The target was a DUF1652 domain-containing protein from Pseudomonas.

Target sequence: MALSELELRHIIERSFLPLQCKCVIDSRGELSVELLDQSTGRNLIAGGIPRSHFDSCRGIANFVAEMKAQLATQGGGEAVSRRG

Starting minibinder: GPIEIRFERDPESGSFIILFFVNYNEFSSGEAFTRSVIAALEAALARSTDESERRSLRGVIAMQREKLREILAAQ

Modelled complex:
């Protein structure tokens, strides 16, 4: 039995903690998320995420890790260098 | 600047995933931030000709419009 969309939304939001997350799953089952890192002021808004990316616990974990990496790379990517 | 939009094609579905980076600290309020985000997304939608891109943009616009309604209701 698949989780309800409300339950799935809560799992995704909790998985992003301590980042604040708001998410919506539309009538076609696609996910949109907004991540707020209040400590840096950086936000990532992602959309068009197909259900296959978040229809399992493993999928959700992979999605969460990727979005956190995108947000960190955006903030750190500009500062990332090979300075020796 | 304060807003950066990228589209990434999901190789499995062939659909576009939107990634939209924005610096909240460039804005005076949550309302100003959210209105600016909506404006940027609507401008991107006006330029877009790919239905998968357009669908993803509409999804995030709808989410941001709901957020704006919540902000305005709390005032």
């Amino acid at each position: 039995m698949a989780l309800s969309e409300l339950e799935l939304r809560h799992i995704i939001e909790r998985s992003f903690l301590p980042l604040q997350c708001k998410c919506v799953i539309d009538s076609r089952g696609e996910l949109s998320v907004e991540l707020l890192d209040q400590s840096t002021g950086r936000n990532l808004i992602a959309g068009g995420i197909p259900r296959s990316h978040f229809d399992s616990c493993r999928g959700i974990a992979n999605f969460v890790a990727e979005m956190k990496a995108q947000l960190a790379t955006q903030g750190g990517g500009e500062a990332v260098s090979r300075r020796g | 600047g304060p807003i950066e939009i990228r589209f990434e094609r999901d190789p499995e579905s062939g659909s576009f995933i939107i990634l939209f980076f924005v610096n909240y600290n460039e804005f005076s309020s949550g309302e100003a931030f959210t209105r600016s985000v909506i404006a940027a997304l609507e401008a991107a939608l006006a330029r877009s000709t790919d239905e998968s891109e357009r669908r993803s943009l509409r999804g995030v616009i709808a989410m941001q419009r709901e957020k704006l309604r919540e902000i305005l209701a709390a005032q």

Nothing was measured in a lab; every structure and every effect on binding here is a model's prediction.

## Variant 1: Val22 to Gly

Val22, on the binder's second strand, made a backbone hydrogen bond with the target's Asn43 and rested against the same residue. As a result of its replacement with Gly, predicted affinity rose, and this variant became the incumbent, the best design so far and the base for the next replacement.

Gly22 kept the backbone bond and gave up the packing. Nearby, the binder's Leu19 reached the target's Ala46, while its Asn23 touched the target's Gly41 and hydrogen-bonded to the backbone of Thr40. The benefit may have come from these neighbors settling into place.

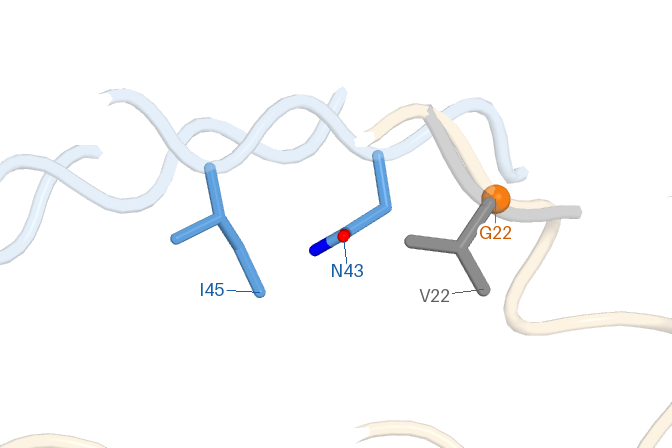
Val22 to Gly, with the old side chain in gray, the new residue in orange, and the target's Asn43 and Ile45 in blue. Here and below, any dashes link polar atoms that lie close in one sampled model; the text counts only contacts that most of the models share.

## Variant 2: Ile18 to Val

Earlier on the same strand, Ile18 lay against the target's Gly47 and paired with it backbone to backbone. The sequence containing Val here was predicted to bind more tightly and took over as the incumbent.

Val18 made the same contacts, so they do not explain the gain. Both residues are beta-branched and suit a strand, and the shorter one may simply have fitted more easily.

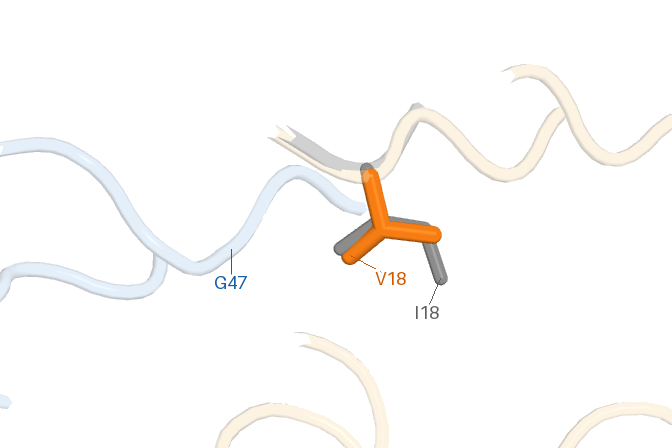
Ile18 to Val, beside the target's Gly47.

## Variant 3: Ile17 to Val

Next door, the binder's Ile17 touched the target's Ile49 and Pro50. With Val in its place, modelled binding appeared unaffected, and the incumbent stayed.

Val17 still met Ile49 but fell short of Pro50, which suggests that the extra reach of Ile was worth little.

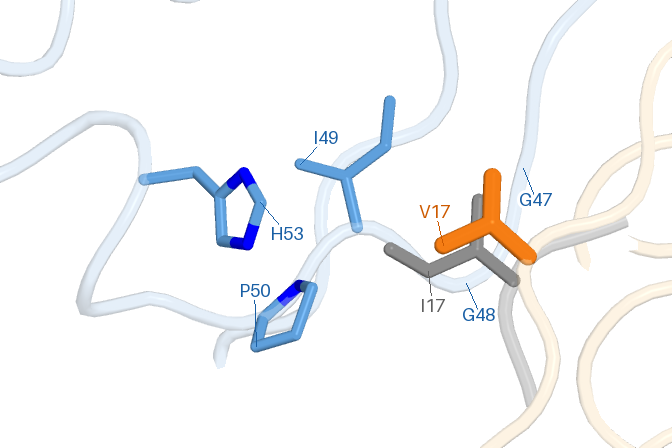
Ile17 to Val, with the target's Ile49, Pro50 and His53.

## Variant 4: Glu70 to Ile

Glu70, on the binder's second helix, formed a salt bridge with the target's Lys22. The prediction marked Ile as probably a neutral change, and it was not kept.

Ile70 had no lasting contact with the target. Salt bridges often repay little more than the cost of taking their charges away from water, and this may have been such a case.

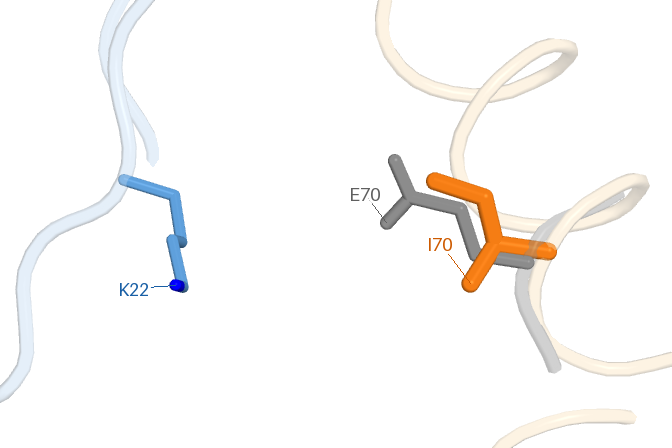
Glu70 to Ile, near the target's Lys22.

## Variant 5: Ser56 to Asn

Ser56, earlier on the second helix, only grazed the target's Gly47 and Gly48. The computed verdict on Asn was a large loss, so Ser stayed.

Asn56 pressed against both glycines, and Val37 on the binder's first helix lost contact with the target's Ile45. Glycines leave a neighbor facing bare backbone, which cannot swing aside as a side chain can. The larger residue probably propped the binder's helices away from the target.

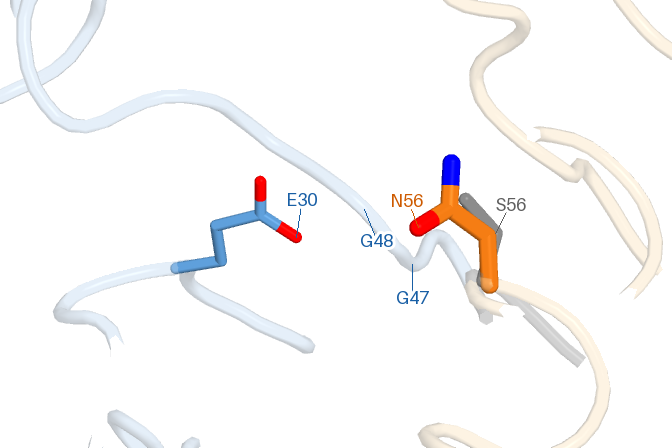
Ser56 to Asn, with the target's Glu30, Gly47 and Gly48.

## Variant 6: Val18 to Trp

The incumbent's Val18 sat against the target's Gly47 and shared a backbone hydrogen bond with it. As a result of the replacement with Trp, a great deal of predicted affinity was lost, and the variant was set aside.

Trp18 lay on the target's Ala46 and Met67, without the bond to Gly47, and the whole binder shifted. Its Met63 gained contact with the target's Glu34, but its first strand lost hydrogen bonds from Arg6 and Glu8 to the target's Gln70, and from Asp10 to His53. The bulky ring apparently could not fit without disturbing the strand pairing.

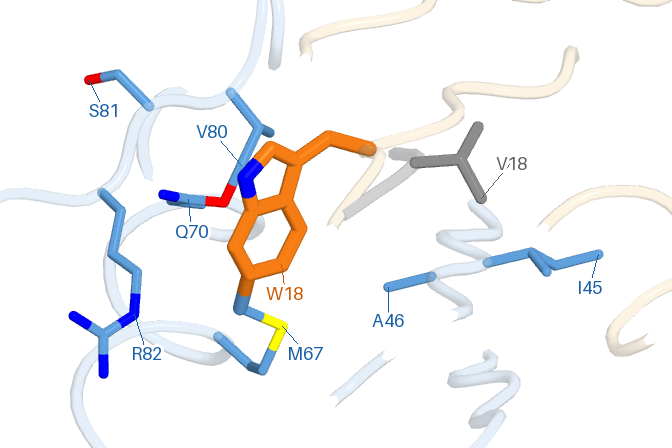
Val18 to Trp, among target residues including Ile45, Ala46, Met67 and Gln70.

## Variant 7: Ser56 to Arg

This replacement returned to the binder's Ser56 and its faint contact with the target's Gly47 and Gly48. The sequence containing Arg was predicted to bind more loosely, and the incumbent held.

Arg56 formed a salt bridge with the target's Glu30 and leaned on Gly48. Meanwhile, the binder's Ile17 came off the target's Ile49, and Val37 again came off Ile45. As with Asn, crowding seems to have cost hydrophobic packing elsewhere, though the flexibility and charge of Arg may have softened the penalty.

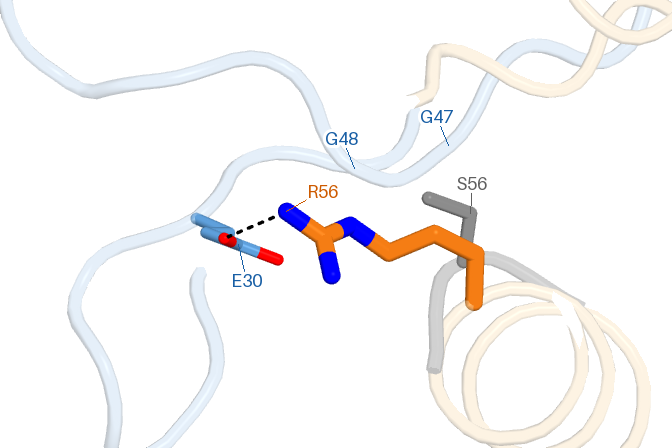
Ser56 to Arg, with the target's Glu30, Gly47 and Gly48.

## Variant 8: Glu70 to Lys

Here the charge was reversed at the binder's Glu70, the salt-bridge partner of the target's Lys22. In the presence of Lys, predicted binding appeared unchanged, so Glu remained.

Lys70 found no stable partner on the target and could presumably turn toward water to avoid the like charge. Together with the Ile result, this suggested that the bridge was dispensable.

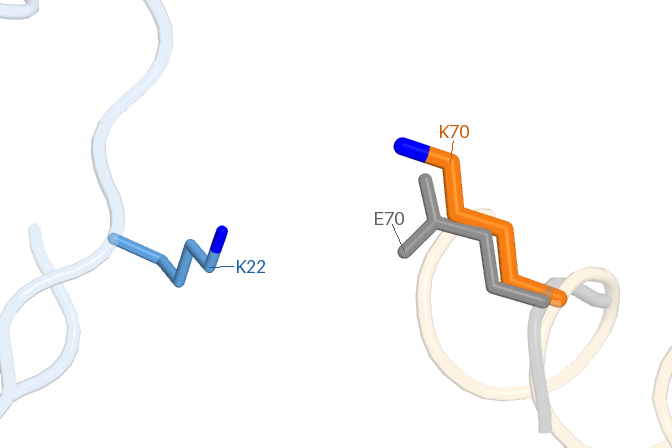
Glu70 to Lys, near the target's Lys22.

## Variant 9: Tyr24 to His

Tyr24, in the loop after the binder's second strand, rested on the target's Gly41 and made a backbone hydrogen bond with it. His came out of the calculation as probably neutral and was not carried forward.

His24 lost the packing but kept the bond. The backbone link, which needs no particular ring, may have been the more useful part of this contact.

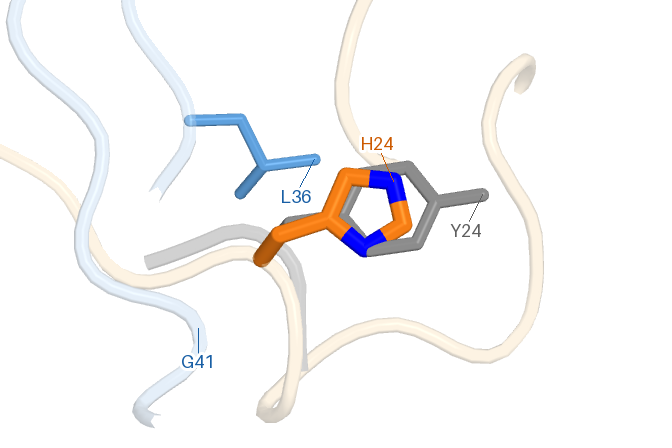
Tyr24 to His, with the target's Leu36 and Gly41.

## Variant 10: Gln64 to Arg

From the binder's second helix, Gln64 hydrogen-bonded to the target's Glu34 and touched Ile45. For Arg, the predicted verdict was a heavy loss, and the incumbent stood.

Arg64 made a salt bridge with Glu34 and still touched Ile45, but its surroundings changed. The binder's Val60 moved from the target's Ile45 to Gly47, its Met63 left the target's Val33, and its Tyr24 stopped resting on Gly41. A hydrogen bond also appeared between the binder's Glu12 and the target's Ser52. The longer side chain likely disrupted packing that was worth more than the new polar contacts.

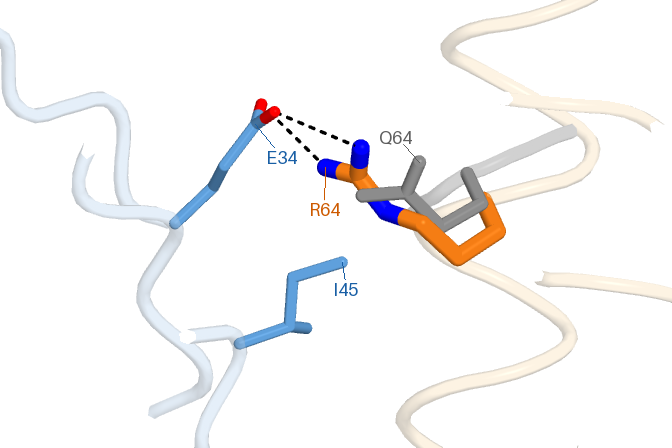
Gln64 to Arg, with the target's Glu34 and Ile45.

## Variant 11: Gly22 to Thr

On the second strand, the incumbent's Gly22 held the target's Asn43 through a backbone hydrogen bond. With the change to Thr, predicted affinity was neither gained nor lost, and Gly stayed.

Thr22 kept the bond and restored packing against Asn43. Thr is about as large as the original Val, so size alone cannot explain why Gly outranked Val. Perhaps a hydroxyl suited the polar Asn43 better than a methyl did.

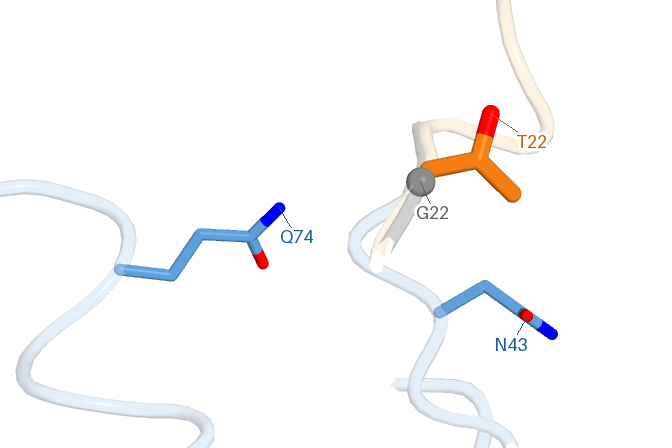
Gly22 to Thr, with the target's Asn43 and Gln74.

## Variant 12: Leu19 to Phe

Leu19 pointed from the binder's second strand into a hydrophobic patch formed by the target's Leu44, Ala46 and Met67. The sequence containing Phe was computed to bind about as tightly, leaving the incumbent in place.

Phe19 covered the same patch and also reached the target's Gln70. However, the binder's Glu8 lost its hydrogen bond to Gln70, and its Val37 parted from the target's Ile45. The gains and losses plausibly cancelled.

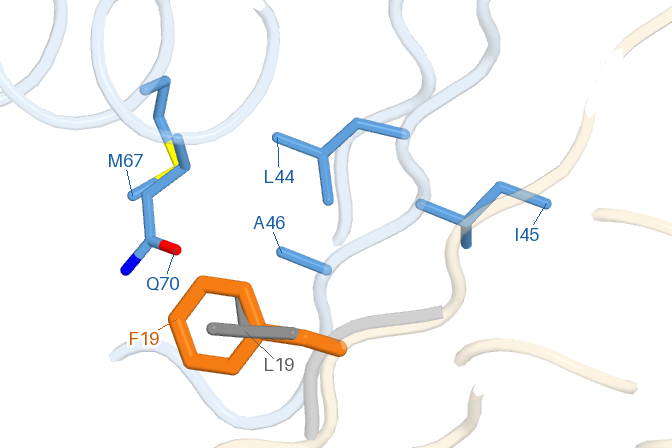
Leu19 to Phe, among the target's Leu44, Ala46, Met67 and Gln70.

## Variant 13: Phe20 to Val

Phe20, midway along the binder's second strand, paired with the backbone of the target's Ile45 and nestled against that residue. In the presence of Val, modelled binding appeared enhanced, and this variant became the incumbent.

Val20 preserved both contacts, while the binder's Tyr24 moved its packing from the target's Gly41 to Asn43. Val favors strand geometry, and its smaller size may have eased the fit around Ile45, where several binder side chains converged.

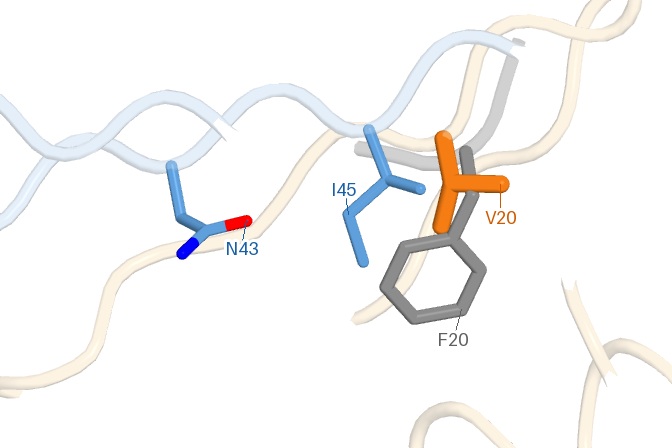
Phe20 to Val, with the target's Asn43 and Ile45.

## Variant 14: Glu53 to Trp

Near the start of the binder's second helix, Glu53 formed a salt bridge with Arg82 in the target's tail. The prediction put Trp down as probably a neutral change, and it was not adopted.

Trp53 made no persistent contact with the target. Chain ends are often mobile, which could explain why losing this bridge mattered so little.

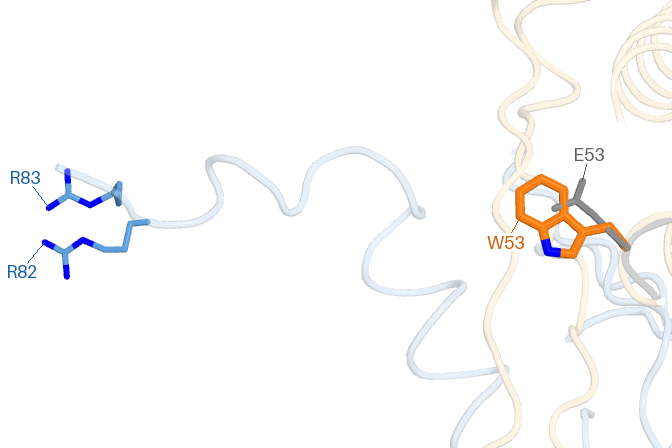
Glu53 to Trp, near the target's Arg82 and Arg83.

## Variant 15: Gly22 to Gln

In the incumbent, the backbone of Gly22 hydrogen-bonded to both Asn43 and Gln74 of the target. The computed verdict on Gln was a loss, so Gly was retained.

Gln22 kept those bonds and added packing and another hydrogen bond with Asn43. Yet the binder's Tyr24 lost its hold on Asn43, its Asn25 no longer bonded to the target's Thr40, and its Val37 left the target's Ile45. The long side chain may have competed with Tyr24 and unsettled the loop.

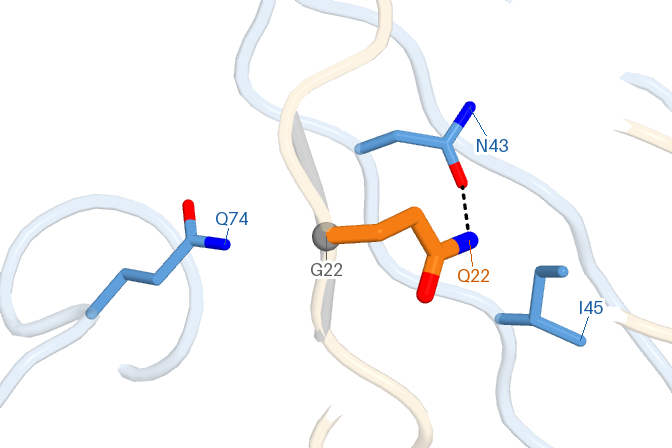
Gly22 to Gln, with the target's Asn43, Ile45 and Gln74.

## Variant 16: Ser13 to Ala

Ser13, in the loop between the binder's first two strands, sat against the target's Pro50. Replacing it with Ala neither raised nor lowered predicted affinity, and the incumbent was kept.

Ala13 only brushed Pro50, implying that neither the hydroxyl nor the closer contact contributed much.

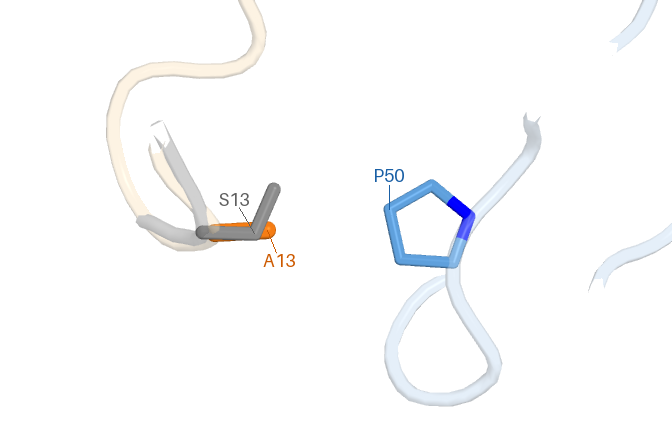
Ser13 to Ala, beside the target's Pro50.

## What this target wants

The best design overall was variant 13, which combined Val22 to Gly, Ile18 to Val and Phe20 to Val. It ranked far above the starting design in predicted binding, and its interface was modelled with confidence.

Final sequence: GPIEIRFERDPESGSFIVLVFGNYNEFSSGEAFTRSVIAALEAALARSTDESERRSLRGVIAMQREKLREILAAQ

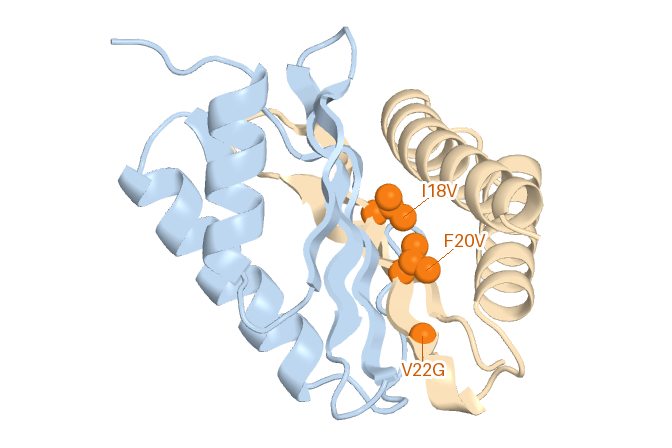
The final complex, with the target in pale blue, the binder in pale orange, and the side chains that differ from the start as orange spheres.

The predictions favor a binder that pairs backbone to backbone with the target, using positions 18, 20, 22 and 24 to meet the target's Gly47, Ile45, Asn43 and Gly41. They prefer compact Val at 18 and 20, and Gly or Thr at 22. Between these, binder position 19 accepted either Leu or Phe against the target's hydrophobic Leu44, Ala46 and Met67.

They also favor keeping the binder's helices close, with Val37 and Val60 on the target's Ile45, Met63 on Val33, Gln64 bonded to Glu34, and a small Ser56 opposite the target's Gly47 and Gly48. The salt bridges from binder positions 53 and 70 were each dispensable, and positions 13, 17 and 24 tolerated modest trimming.

What the predictions disfavor is added bulk where the fit is already close: Trp at 18, Gln at 22, Asn or Arg at 56, and Arg at 64. Each made a new contact of its own while the binder lost others elsewhere.